# Mutating a minibinder against MarR

The target was the multiple antibiotic resistance protein MarR from Actinomycetes.

Target sequence: MSDGTELATALVRLSHLVQRVFTDASRDHDLTQPQAQLLCALIAGPVGMTELSRILHLEKSSLTGLVDRVERRGLVARVRDDHDRRACQIQLTEKGAELGDRAHNDVVDRLDELTAGLPAETRELLATALFGLTTQSETGRQVFEPAAGS

Starting minibinder: SEEEEIRFLVKRFEYVKNQLEKIIRSVERRKENGIDPEDIELVARQTLLMPKKAYAYLTRVVREKKLKSEDIEELKEIIDEQFEEIEELLKQ

Predicted complex (target, then binder):
């Protein structure tokens, strides 16, 4: 018999810690957290605006403003969807991919440092358990996890 | 230009290669630490989802645009071998 209250509290605290790490690393690479999440969602290829809105949990007006800002920085480009002329897809530029990769690696490095004090076996069990939990959720994405392409 | 597009694609294929290198190292480390093979496979399969999607997309772009690059072909060979290595590691 397990007590779910203590685990739930720990998960909430973990989420805040991870979010702070992501925000700090993104800022050090001159990105806001939403901007870094946008770049991450595009790593596996172009993604349409409707799918990005779902992935990023942003209403379309907010997403449009975000994409505009990132496009003005030369980090993404709008391309026309070959199968639907009224739809646009967003893709990384070379500059956007390079910046996104650097920010992603920095986040991973900081999280590795934060967990380095845990015993190795504990880190392995946590990775297994957390992946097990998040595979049951479509929204269990990591900061730099790509958008679903299909 | 075609040359600029090839340079960008090379960097994206290198990204996939680097992600697969990390996955290989993680699987090897977990096997050495005696982690349950089913748990190792779960984590590996989840972390493979994004590199697989990226590789499929990049390969399609190269084919559809009929781009020719020795660097890209070399990276594709490495990446194909990495996928095979991961499958072999997961078989035990």

All structures here were computed, and each effect reflects a model's score for the predicted interface rather than a measurement.

## Helices 1 and 2 across the target surface

The variant R12H+A54V scored far below the starting design and could not be placed reliably. In helix 1, R12 had touched target A97 and formed a salt bridge with D101, which the shorter, mostly neutral histidine would struggle to keep. In helix 2, A54 had rested against target A44.

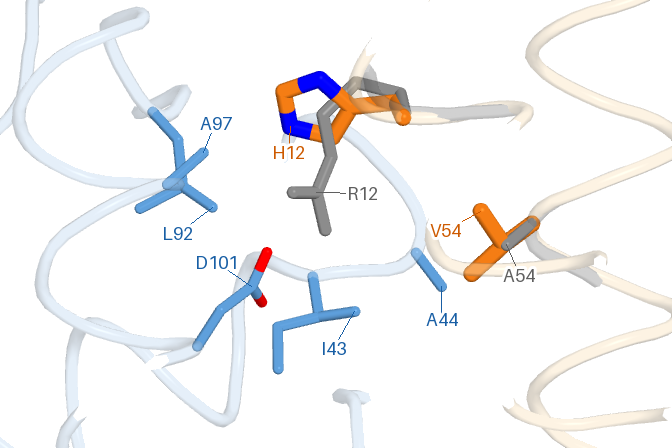
R12H+A54V laid onto the earlier pose near target A44, A97 and D101, with old side chains gray, new ones orange and target residues blue. Dashes in these pictures mark polar contacts in a single prediction; only those that persist from model to model count as bonds in the text.

R29Q+Y57F was a much poorer predicted binder than the start, with an uncertain pose. It removed helix 1's R29 charge, which had paired with target E124, and the hydroxyl of helix 2's Y57, which had covered target G45 and P46. Either loss could have mattered.

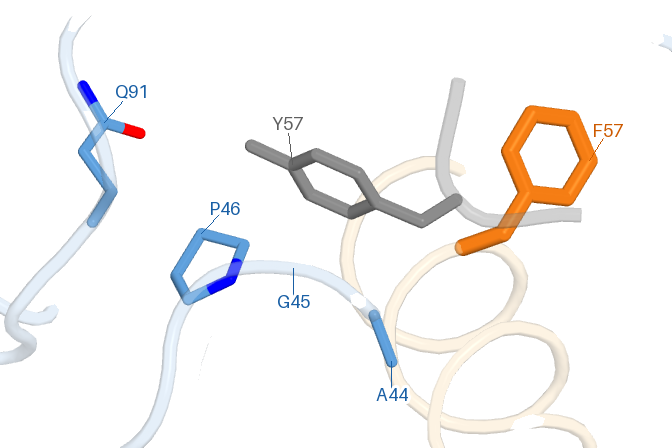
Y57F beside target G45 and P46.

F8H+T47V was far inferior by the score and gave no dependable complex. F8 in helix 1 had lain across target T93, E94 and A97, a patch perhaps less suited to polar histidine. T47 in helix 2 had touched target F131.

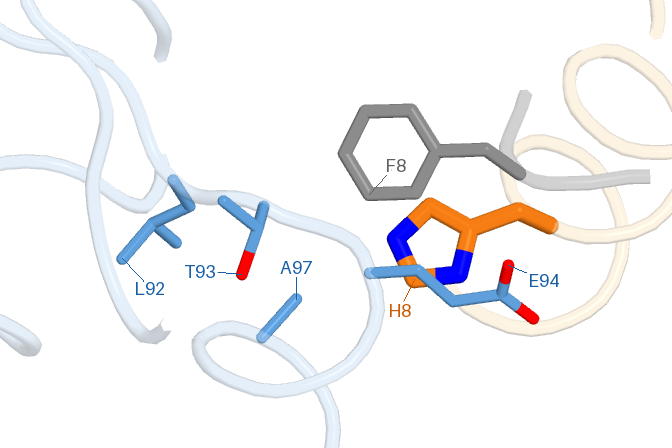
F8H laid onto the earlier pose near target T93, E94 and A97.

K53E+A54L scored about level with the start, which remained the current lead. Both helix 2 positions still met target A44, and binder K11 gained a salt bridge to target E98. Since leucine fitted at 54, R12H became the likelier culprit in the first variant.

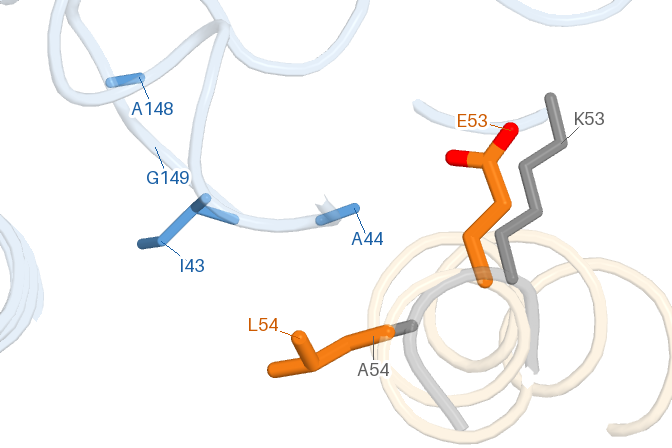
K53E+A54L near target I43 and A44.

A56S+Y57W was expected to be a stronger binder and became the current lead. Position 56 in helix 2 made no lasting contact either way, while W57 stayed over target G45 and P46. Its broader ring may have covered this loop better, as glycine leaves the backbone exposed and proline stacks well with aromatics.

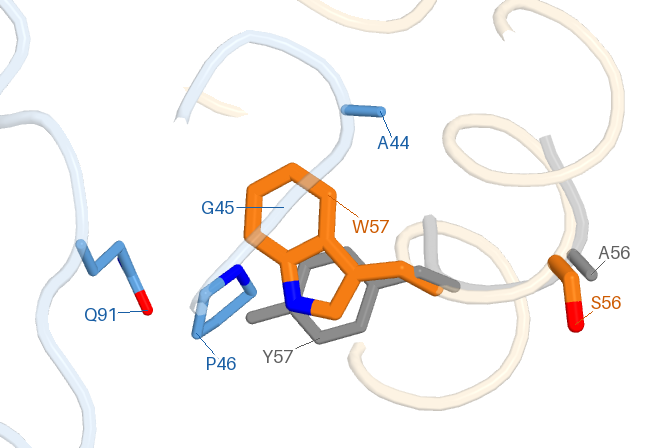
A56S+Y57W near target G45 and P46.

## Around target E124 and the flanking contacts

N33R+E74R made little difference to the score and was dropped. In helix 1, R33 formed a salt bridge with target E124, which N33 had not reached, while position 74 in helix 3 stayed off the interface. A new ion pair did not guarantee a gain.

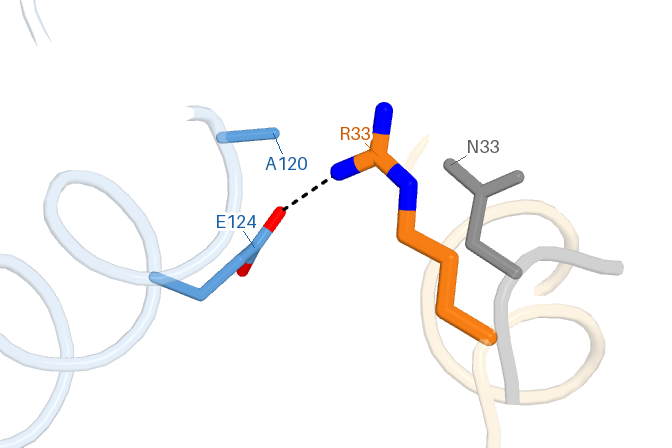
N33R near target A120 and E124.

R12I+V43I scored far below the current lead, with no trustworthy placement. Isoleucine at 12 could not pair with target D101, and the mutation at 43 enlarged a helix 2 side chain already against target F131.

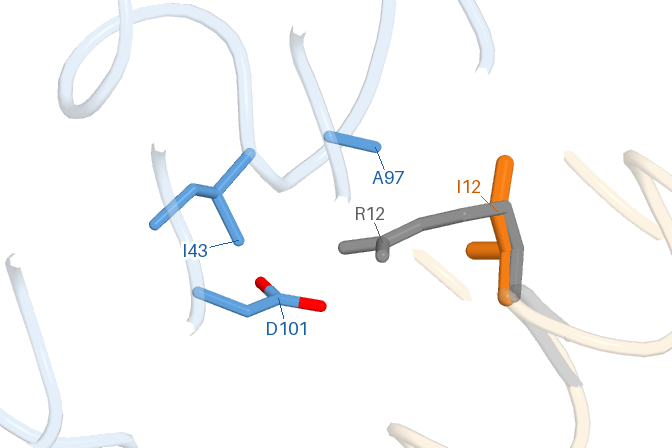
R12I laid onto the earlier pose near target A97 and D101.

F8I+M50Q was expected to be a much weaker binder, and its position was unresolved. It took the aromatic ring away from target T93 and E94 and put a polar amide where M50, in helix 2, had met hydrophobic target I43.

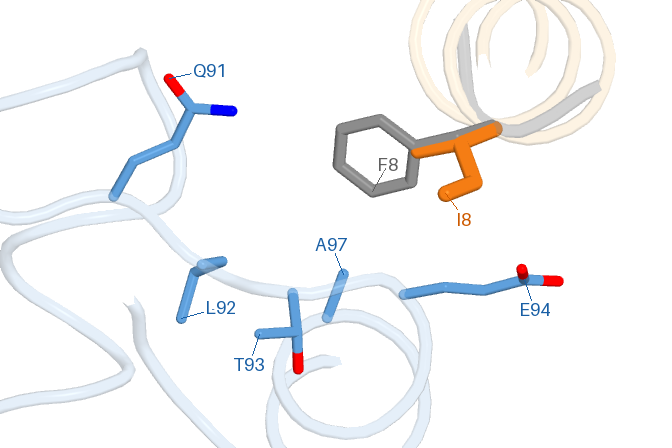
F8I laid onto the earlier pose near target T93 and E94.

N33R+I35S+M50L was superior by the score and became the current lead. In the binder's loop, S35 replaced a nonpolar contact with a hydrogen bond to target E124, which R33 also engaged as binder R30 lost its salt bridge there. Position 50 shifted from target I43 to A44 and P146. Because N33R had shown no benefit earlier, the other mutations or the combination probably supplied the gain.

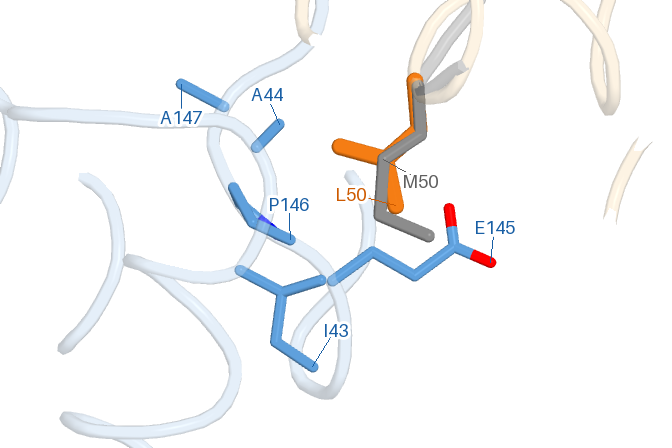
M50L near target I43, A44 and P146.

F8L+R12Y+L50I+E64K was a far poorer predicted binder than the current lead. Position 8 moved from target E94 to Q91, and position 50 to target F144. Y12 gave up the salt bridge to target D101, instead hydrogen bonding to the L42 backbone and touching I43 through G45. Binder R7 replaced K11 as the partner of target E94, and K64 in helix 2 paired with target D82. These new contacts suggested a shifted, less favorable fit.

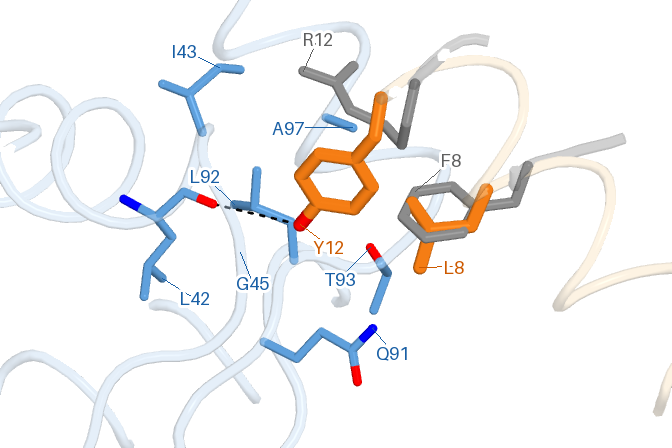
F8L+R12Y near target L42, I43 and Q91.

R33S+D39S scored much like the current lead and was not kept. S33 traded the salt bridge with target E124 for a hydrogen bond. In helix 2, S39 still touched target T128, although binder V43 no longer did. Neither original charge seemed essential.

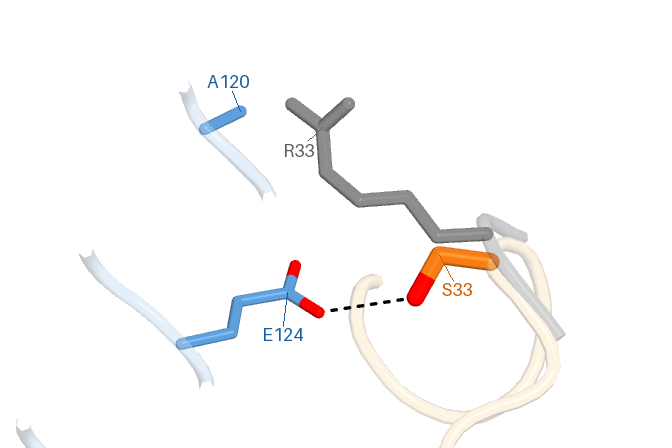
R33S near target A120 and E124.

## The surfaces facing target F131 and I43

Y15F+D36N+Q46E+T47M scored above the current lead and replaced it. F15 in helix 1 still met target I43, and N36 in the loop made no stable contact. In helix 2, E46 kept the contacts with target F131 and T135, including the hydrogen bond to T135, and M47 stayed against F131. Unchanged partners left the gain unexplained, though flexible, nonpolar methionine may have fitted that ring better than threonine.

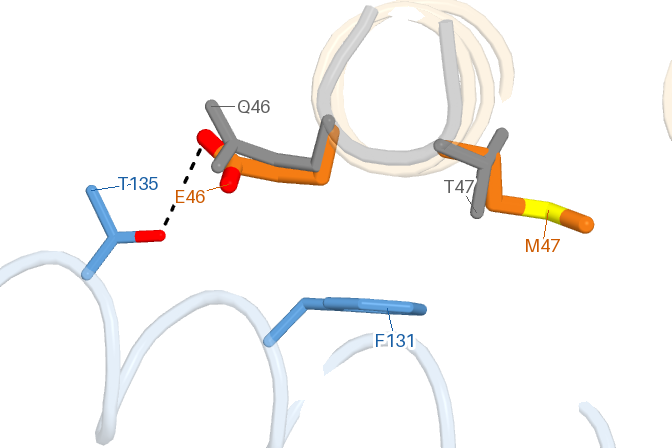
Q46E+T47M beside target F131 and T135.

E28K+L49I was an equivalent predicted binder, so the current lead stayed. Neither position, in helices 1 and 2 respectively, held a persistent target contact before or after.

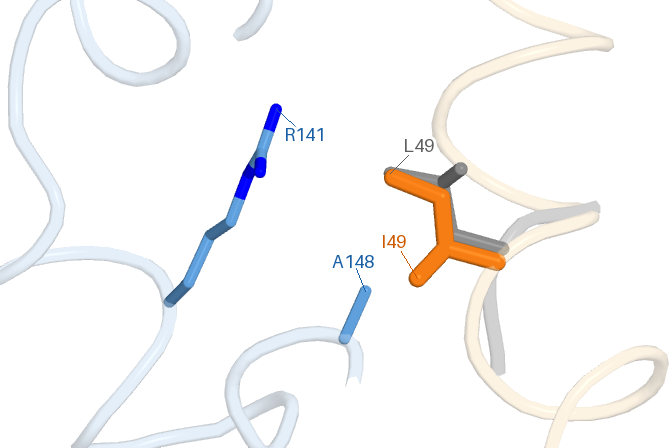
L49I near target R141 and A148.

F15Y+S35I, which restored two starting residues, was inferior by the score. Y15 still touched target I43, but I35 only grazed target E124 and could not supply serine's hydrogen bond. This supported keeping F15 and S35 without separating their contributions.

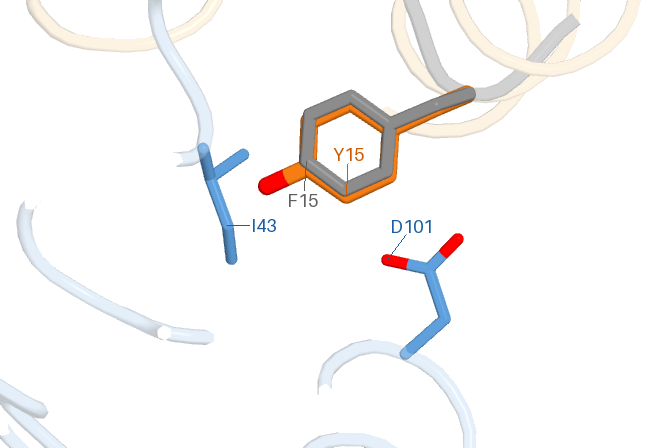
F15Y near target I43 and D101.

R12E+W57T scored far below the current lead and yielded no credible pose. It put a negative charge where R12 had paired with acidic target D101, and removed the large ring covering target A44, G45 and P46.

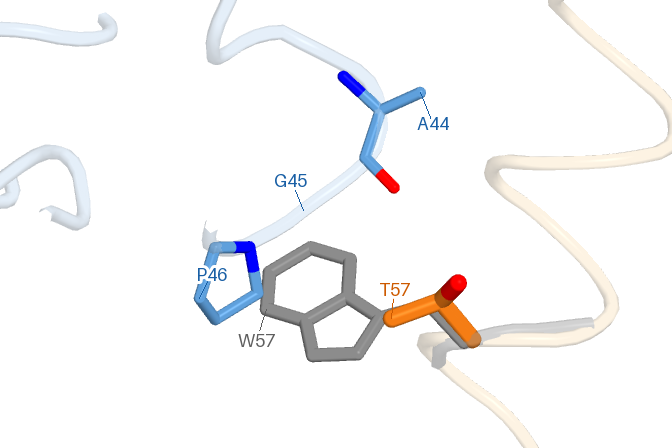
W57T laid onto the earlier pose near target A44, G45 and P46.

I23V+L42F was a better predicted binder and became the current lead. Position 23 in helix 1 remained clear of the target. In helix 2, L42 had only brushed target T128 and G132, whereas F42 settled against F131 and G132. The ring plausibly used the room left by glycine while meeting an aromatic neighbor.

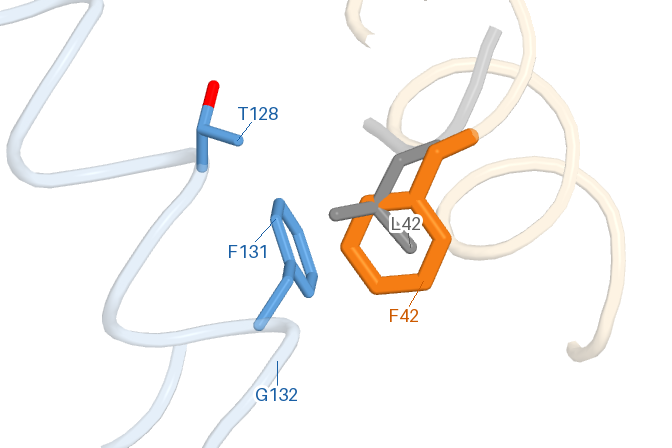
L42F beside target T128, F131 and G132.

## The interface as a whole

The I23V+L42F variant was the best design overall, with a confidently modelled interface and a score far above the start. It also carried Y15F, N33R, I35S, D36N, Q46E, T47M, M50L, A56S and Y57W.

Final minibinder: SEEEEIRFLVKRFEFVKNQLEKVIRSVERRKERGSNPEDIEFVAREMLLLPKKAYSWLTRVVREKKLKSEDIEELKEIIDEQFEEIEELLKQ

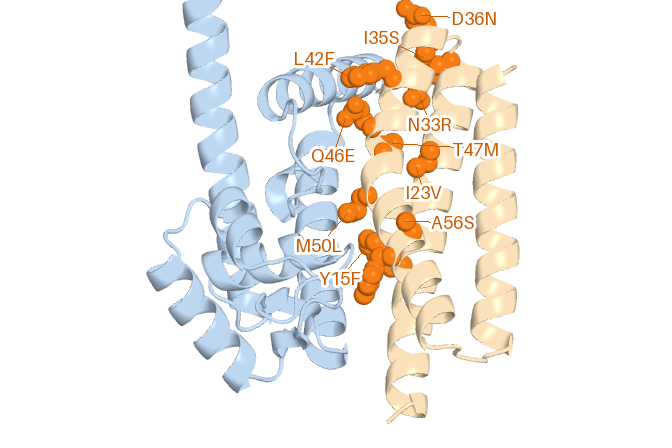
The final complex, with the target pale blue, the binder pale orange and side chains that differ from the start as orange spheres.

The predictions favored keeping helix 1's F8 and K11 against target E94, and R12 against target D101. Every variant replacing F8 or R12 scored far lower, though each included other mutations. Hydrophobic F15 and L50 suited target I43 and A44, and a large aromatic, W57, suited the adjoining G45 and P46.

Around target F131, the predictions favored nonpolar F42, V43 and M47, with E46 hydrogen bonding to target T135. Target E124 was best served by hydrogen bond donors such as S35, with arginine apparently optional at 33. They argued against removing the positive charge at 12, shrinking the rings at 8 or 57, or counting on extra salt bridges alone.